Target: DUF3836 domain-containing protein from Bacteroides sp.

Target sequence: MRIFLVIMALNLLLCSPVRAQSLIGMPKEQVTELIKKEYTDFRKDQSVMKQRFNYLKYVNGKQTKTWIAYFSDEDLCTGTKLVCDYSEYDEMLDELDSKYRRTGDREWEYLRGTDTLNVSLTREEWYFVIRERKRKSAN

Starting nanobody, numbered sequentially along the chain: EVKLVESGGGLVQPGGSLRLSCAASGSLSSLHLVGWYRQTPGKQRDLVADIAGKSDTQYGDSVKGRFTISRDNTKNTVYLQMNSLKPEDTAVYYCYGLGSRSRGYWGQGTQVTVSS

The predicted pose of the binder on its target:
Amino acid sequence: MRIFLVIMALNLLLCSPVRAQSLIGMPKEQVTELIKKEYTDFRKDQSVMKQRFNYLKYVNGKQTKTWIAYFSDEDLCTGTKLVCDYSEYDEMLDELDSKYRRTGDREWEYLRGTDTLNVSLTREEWYFVIRERKRKSAN
Amino acid sequence: EVKLVESGGGLVQPGGSLRLSCAASGSLSSLHLVGWYRQTPGKQRDLVADIAGKSDTQYGDSVKGRFTISRDNTKNTVYLQMNSLKPEDTAVYYCYGLGSRSRGYWGQGTQVTVSS
């Protein structure tokens, strides 16, 4: 009687493949589809739905997060801002520390293929902002 | 409720400068992100610049290095300094503010015309 542990290898393969979910480099239509599928608590801001814009704005169900994606003239996402109420601070900080490599005080990076993405958190009096963009040259 | 009123638009020659102002009727410090958008007839409304907090700025590709956004919370005013103006900068410029609970506010717009 022999028992094969093939199931463990399959579970590792199925759990790993979807970590590259950054919006940066995506066309606007692709960003819209991704958020609709993967970030279902976020809804497009109705104040900007009537016309095309060179940005997209989403709000979560609690209205504690506003997610803004910026686009180049070539229709590629160049970065994002997530504007958050302080009620989200501890959870967001824990999430950033778990997902990204900390590179400084409220600074992280994330490697995606040949790209490095910079993530920063800036605290303001009544809210904080998480910004994601491609790493710039050192100058 | 916040009310936004733009001023400082007008006619200017190519290569000239203008400074737009956006006065807020409530406390500007209650707005999490403020910015400027522009629109020409028949085209989409484009991001010119926004600022979150004191210094987290974003600029549209065509205005980087020529335009500077700033906010002065003590004067309840957002500014757009526009230098090296070009004919393609001709548009209606709108002030935008994002407040608590993700409320958005728009001004009525001010016309900027760059022409010889």

All structures and binding outcomes here were computed by a model, and none was measured.

## Trial 1: H32W+R101H

H32W+R101H, in CDR1 and CDR3 respectively, ranked far worse than the starting design, which remained the incumbent. Binder H32 had rested against target V83 and Y127, with a backbone hydrogen bond to the latter, while binder R101 had hydrogen-bonded to target Q63. The variant could not be placed reliably on the target, and the loss could not be assigned to either edit alone.

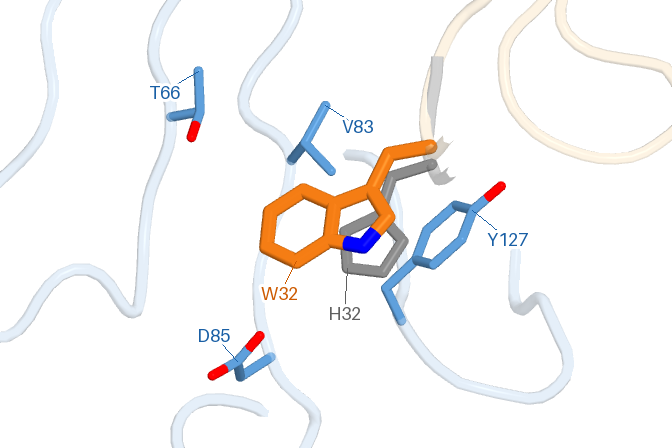
H32W, with the old side chain in gray, the new one in orange and target T66, V83, D85 and Y127 in blue. Throughout, dashed lines are the polar contacts of just the one model drawn; a bond that most other predictions lack is treated as absent in the text.

## Trial 2: H32I

With H32I alone, the design ranked far worse. No dependable complex was predicted, so nothing showed how isoleucine would meet target V83 and Y127. A branched aliphatic side chain was probably a poor substitute for histidine's flat ring at this CDR1 site, despite being more hydrophobic.

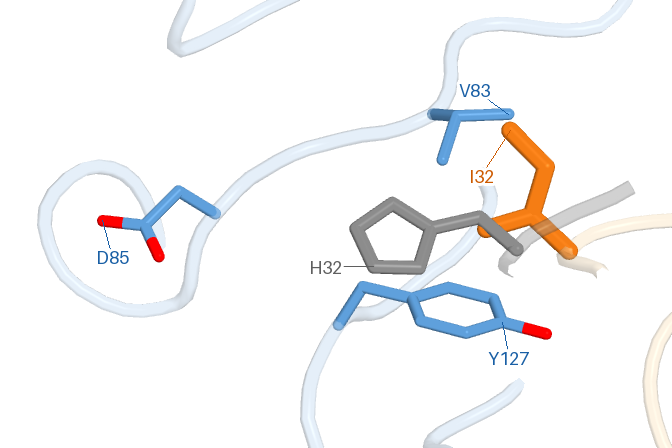
H32I beside target V83, D85 and Y127.

## Trial 3: G53K

The CDR2 edit G53K ranked worse than the incumbent. The glycine had made a backbone hydrogen bond to target Y127, whereas the variant docked differently and its lysine only grazed target D90. The close backbone approach may have left little room for a long side chain.

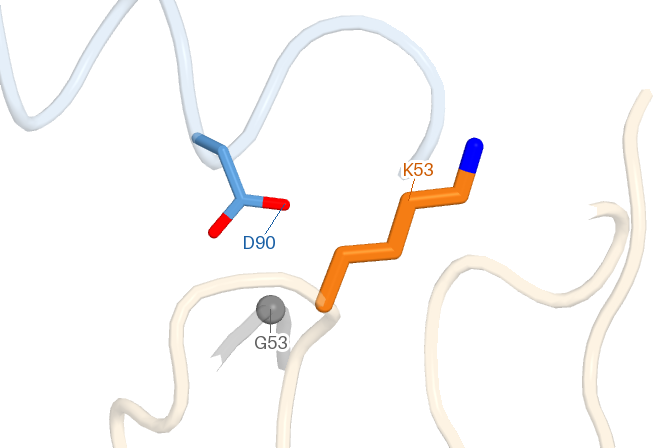
G53K near target D90, with the old binder laid onto the new pose.

## Trial 4: D50M

D50M, also in CDR2, ranked far worse. The aspartate had packed against and hydrogen-bonded to target Y70 and formed a salt bridge with target K81, both on strands. Methionine could supply neither the charge nor a comparable hydrogen bond, which plausibly explained why the model found no convincing binding mode.

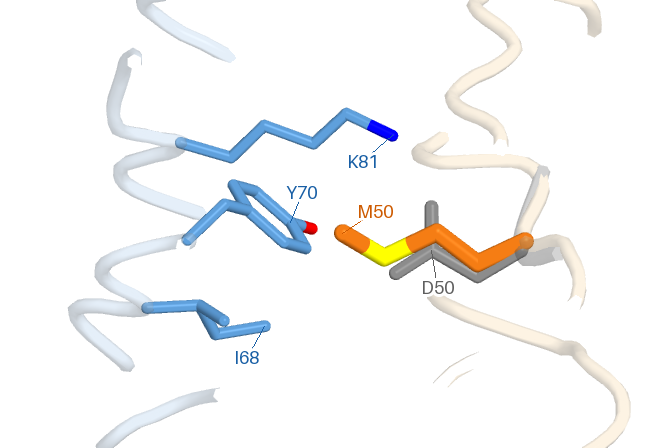
D50M with target I68, Y70 and K81, the variant superposed on the earlier design's pose.

## Trial 5: D56Q

The variant carrying D56Q ranked worse. In CDR2, the aspartate had formed salt bridges with target K81 and R131, along with packing and a backbone hydrogen bond to that lysine. The edited binder adopted another orientation, with glutamine against target Y89 and L93. A neutral amide apparently could not replace an acid between the two basic residues.

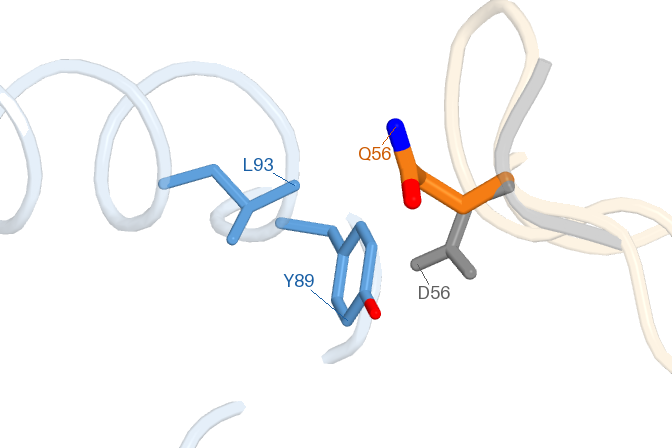
D56Q with target Y89 and L93, the old binder superposed on the new pose.

## Trial 6: S29R+S102D

Together, S29R+S102D ranked far worse. Binder S29 in CDR1 had only brushed target W126, while binder S102 in CDR3 had lain against target V59 and hydrogen-bonded to target T66. Position 102 thus had more to lose, but the variant's placement was uncertain and neither edit was tested separately.

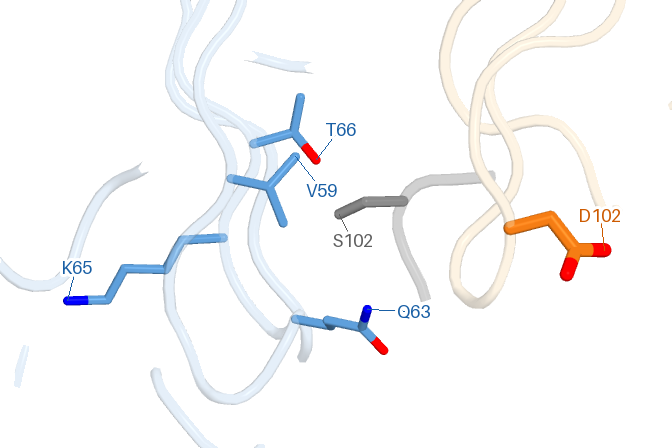
S102D with target V59, Q63, K65 and T66, the variant laid onto the earlier design's pose.

## Trial 7: A52D

A52D left the design ranking far worse. The CDR2 alanine had made glancing contact with target K81, Y127 and V129, and the aspartate variant yielded no trustworthy complex. Even with a lysine nearby, the cost of stripping water from a carboxylate in this partly hydrophobic spot may have outweighed any attraction.

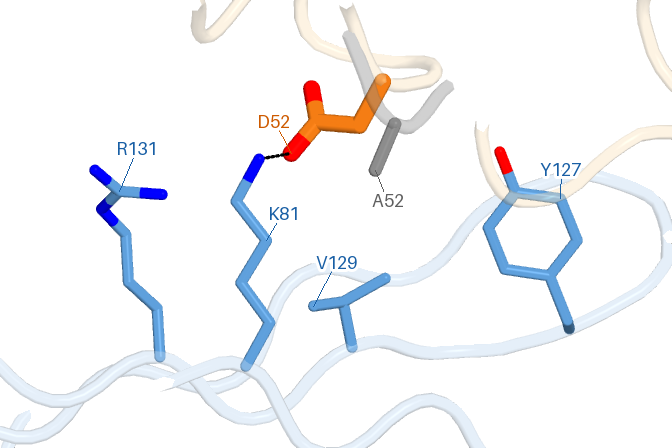
A52D among target K81, Y127, V129 and R131.

## Trial 8: H32R+G53A

The pair H32R+G53A ranked far worse, so the starting design was still the incumbent. Both original residues had made backbone hydrogen bonds to target Y127, and the histidine had also touched target V83. Losing the ring or adding a methyl at the glycine could have disturbed this patch, but the variant had no reliable pose and the two effects could not be separated.

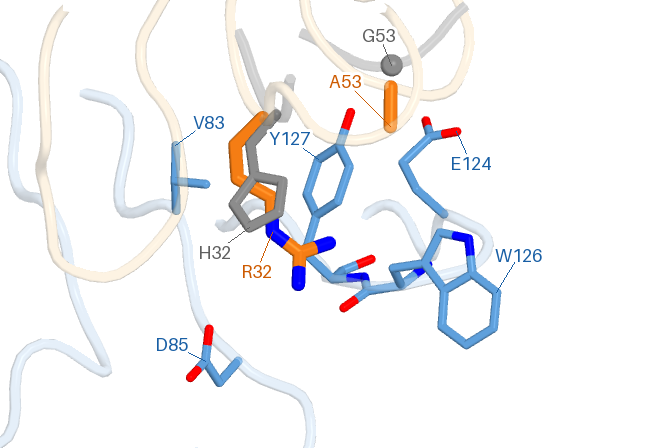
H32R+G53A with target V83, D85, E124, W126 and Y127, the variant overlaid on the earlier design's pose.

## Trial 9: H32Y

H32Y ranked better and became the incumbent. Tyrosine preserved histidine's packing against target V83 and Y127 and the backbone hydrogen bond to Y127. Elsewhere, binder framework residue W106 gained contact with target V48. The larger flat ring may have fitted the site more fully, although the unchanged partners at position 32 did not themselves explain the gain.

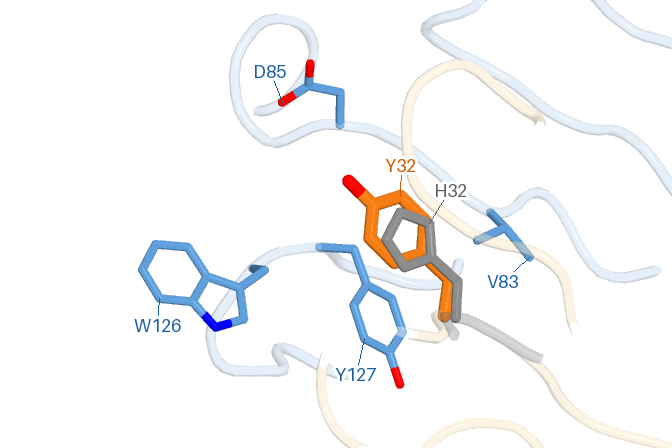
H32Y beside target V83, D85, W126 and Y127.

## Trial 10: D56S

Made on the H32Y incumbent, D56S ranked far worse. The aspartate had packed against target K81 and R131 and formed salt bridges with both. With serine, the model could not settle on a binding mode, probably because a short, neutral side chain could not sustain that charge pairing.

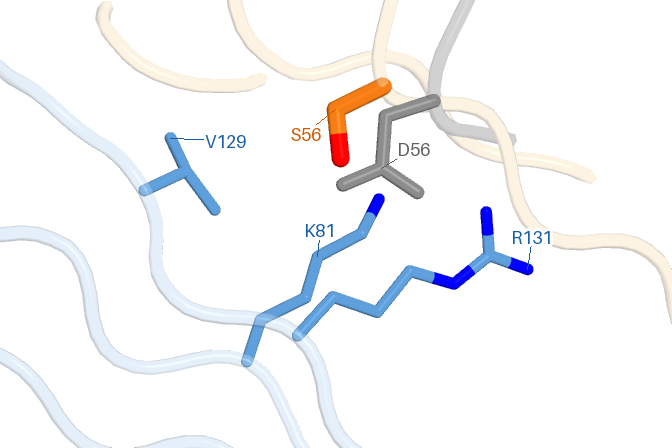
D56S near target K81, V129 and R131.

## Trial 11: D56Y

At the same position, D56Y ranked far worse. Tyrosine offered bulk and a hydroxyl but no negative charge for target K81 and R131, and no credible complex emerged. Glutamine, serine and tyrosine differed widely in size yet all lost ground, pointing to charge as the likely requirement.

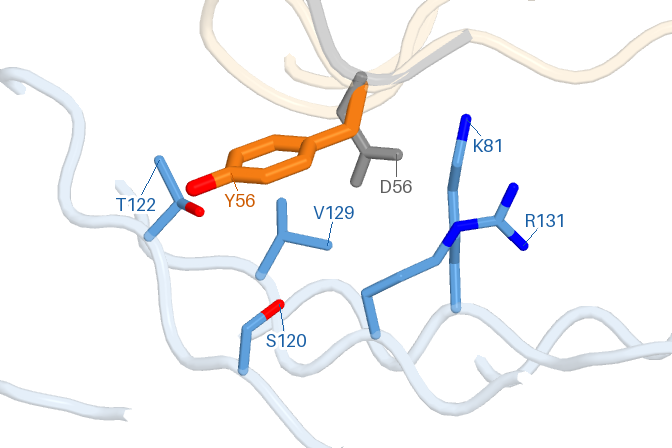
D56Y with target K81, S120, T122, V129 and R131, the variant laid onto the earlier design's pose.

## Trial 12: L33Y

Introducing L33Y into CDR1 made the design rank far worse. The leucine had sat against I68 on a target strand, whereas the tyrosine variant could not be docked with confidence. The space against the target's strands was perhaps too tight or too nonpolar for a phenol ring.

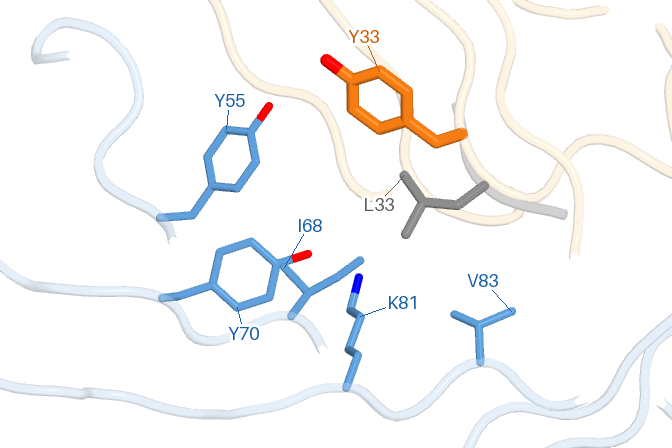
L33Y with target Y55, I68, Y70, K81 and V83.

## Trial 13: Y32S

Y32S ranked worse than the incumbent. The tyrosine's contacts with target V83 and Y127 gave way to a different binding arrangement, in which serine met target Y86. Serine was presumably too small to cover the original patch.

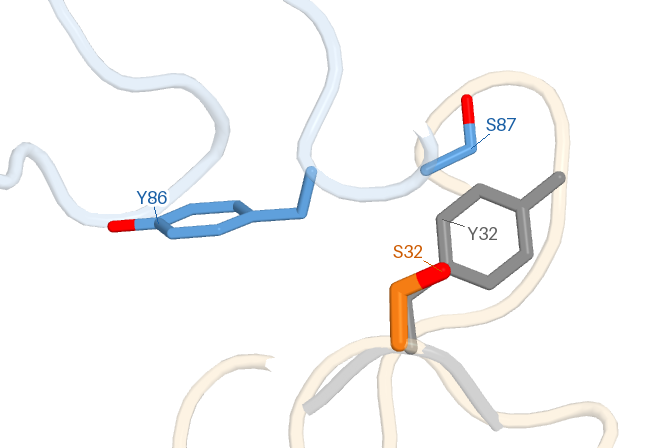
Y32S with target Y86 and S87, the old binder overlaid on the new pose.

## Trial 14: Y32L

The Y32L variant ranked far worse, and tyrosine was retained. Where the ring had rested on target V83 and Y127, leucine gave no well-defined complex. As with isoleucine, this suggested that the site needed ring shape, perhaps with a polar edge, more than hydrophobicity alone.

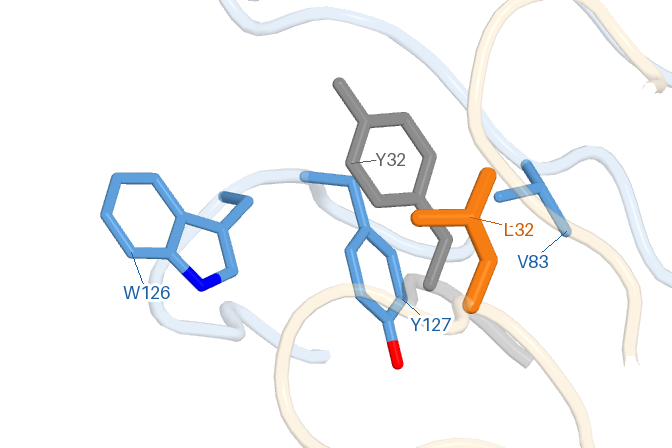
Y32L beside target V83, W126 and Y127.

## Trial 15: G104D

G104D in CDR3 ranked better and joined H32Y in the incumbent. Glycine had made no consistent contact, while aspartate formed a salt bridge with K57 on a target strand. That pairing apparently outweighed both the like charge of nearby target D45 and the loss of packing between binder W106 and target V48.

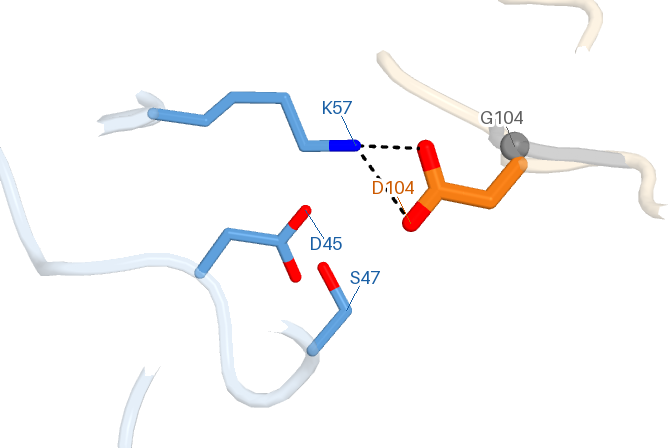
G104D with target D45, S47 and K57.

## Trial 16: L33I+A52V

L33I+A52V ranked better, and both edits were carried forward. In the preceding incumbent, both positions had touched the target only lightly. Now binder I33 pressed against target V83, and binder V52 against target K81 and V129. Compact, branched hydrophobic side chains seemed to suit these strands, though neither edit could be credited alone.

The binder also shifted. Its framework R45 gained backbone-to-backbone hydrogen bonds with target R52 and N54, and its Q44 gained packing against target N54. In exchange, binder Y32 lost a hydrogen bond to target D85, and binder L47 lost its backbone hydrogen bond to target N54 and its contact with target Y55.

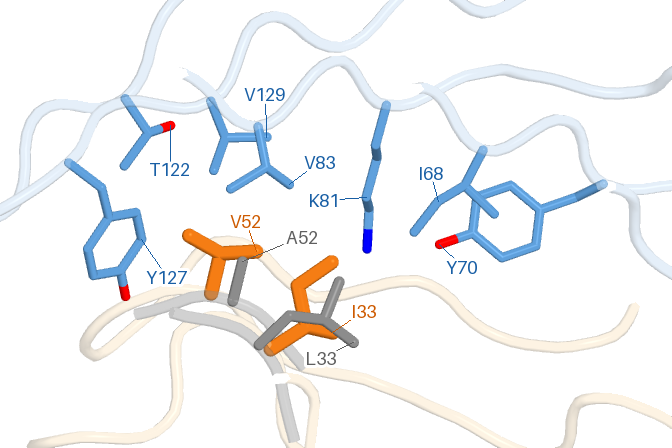
L33I+A52V with target I68, Y70, K81, V83, T122, Y127 and V129.

## Trial 17: S102R

S102R ranked about the same as the incumbent and was not kept. The CDR3 serine had hydrogen-bonded to target D45, K57 and T66 and packed against target V59 and T66. Arginine kept the V59 contact, the T66 hydrogen bond and a backbone hydrogen bond to K57. It added packing against target T64 and K65, hydrogen bonds to the target backbone at Q63, T64 and V83, and a salt bridge with target D85. Binder D104 also gained packing against target K57.

The added contacts brought no clear benefit, possibly because they were offset by losing serine's side-chain bonds to target D45 and K57 and by the cost of ordering a long side chain.

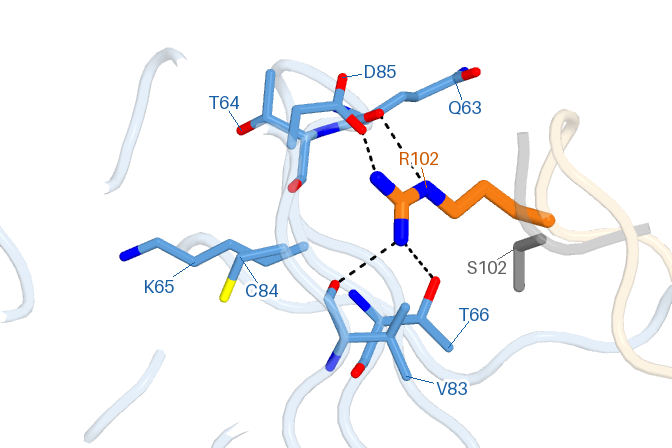
S102R with target Q63, T64, K65, T66, V83 and D85.

## The final design

The best design overall carried H32Y+L33I+A52V+G104D. It ranked far better than the starting design, and its interface was predicted with confidence.

Final sequence: EVKLVESGGGLVQPGGSLRLSCAASGSLSSLYIVGWYRQTPGKQRDLVADIVGKSDTQYGDSVKGRFTISRDNTKNTVYLQMNSLKPEDTAVYYCYGLGSRSRDYWGQGTQVTVSS

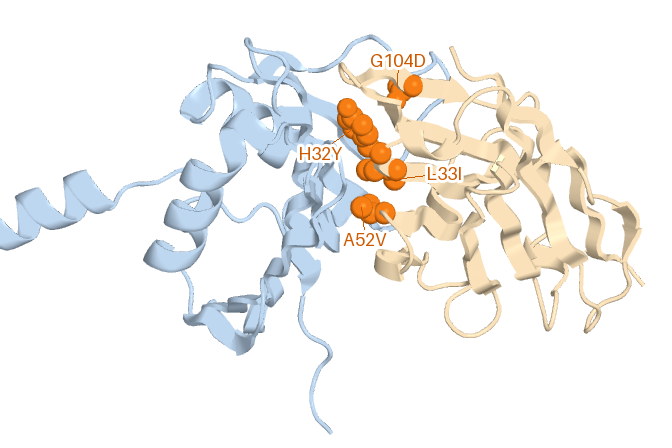
The whole final complex, with the target in pale blue, the binder in pale orange and the side chains that differ from the start as orange spheres.

## What the target wanted from a binder

The predictions favored acidic binder residues facing the basic side chains on the target's strands. In the final complex, binder D50 paired with target K81, binder D56 with target R131, and binder D104 with target K57. They also favored tyrosine at binder position 32, against target V83 and Y127, and compact hydrophobic residues at binder positions 33 and 52, where isoleucine and valine were tested only together. At binder position 102, serine and arginine, both able to hydrogen-bond to target T66, served about equally well.

The unedited framework carried part of the modelled interface too. Binder Y37 and L47 met target Y55 and Y70 respectively, while binder Q39, Q44, R45 and W106 engaged the target loop from Q51 to N54.

In the binder, the predictions disfavored neutral replacements for D50 or D56, aliphatic residues or serine at 32, tyrosine at 33, aspartate at 52 and lysine in place of G53. H32W+R101H, S29R+S102D and H32R+G53A were also combinations to avoid, although their individual edits remained unresolved.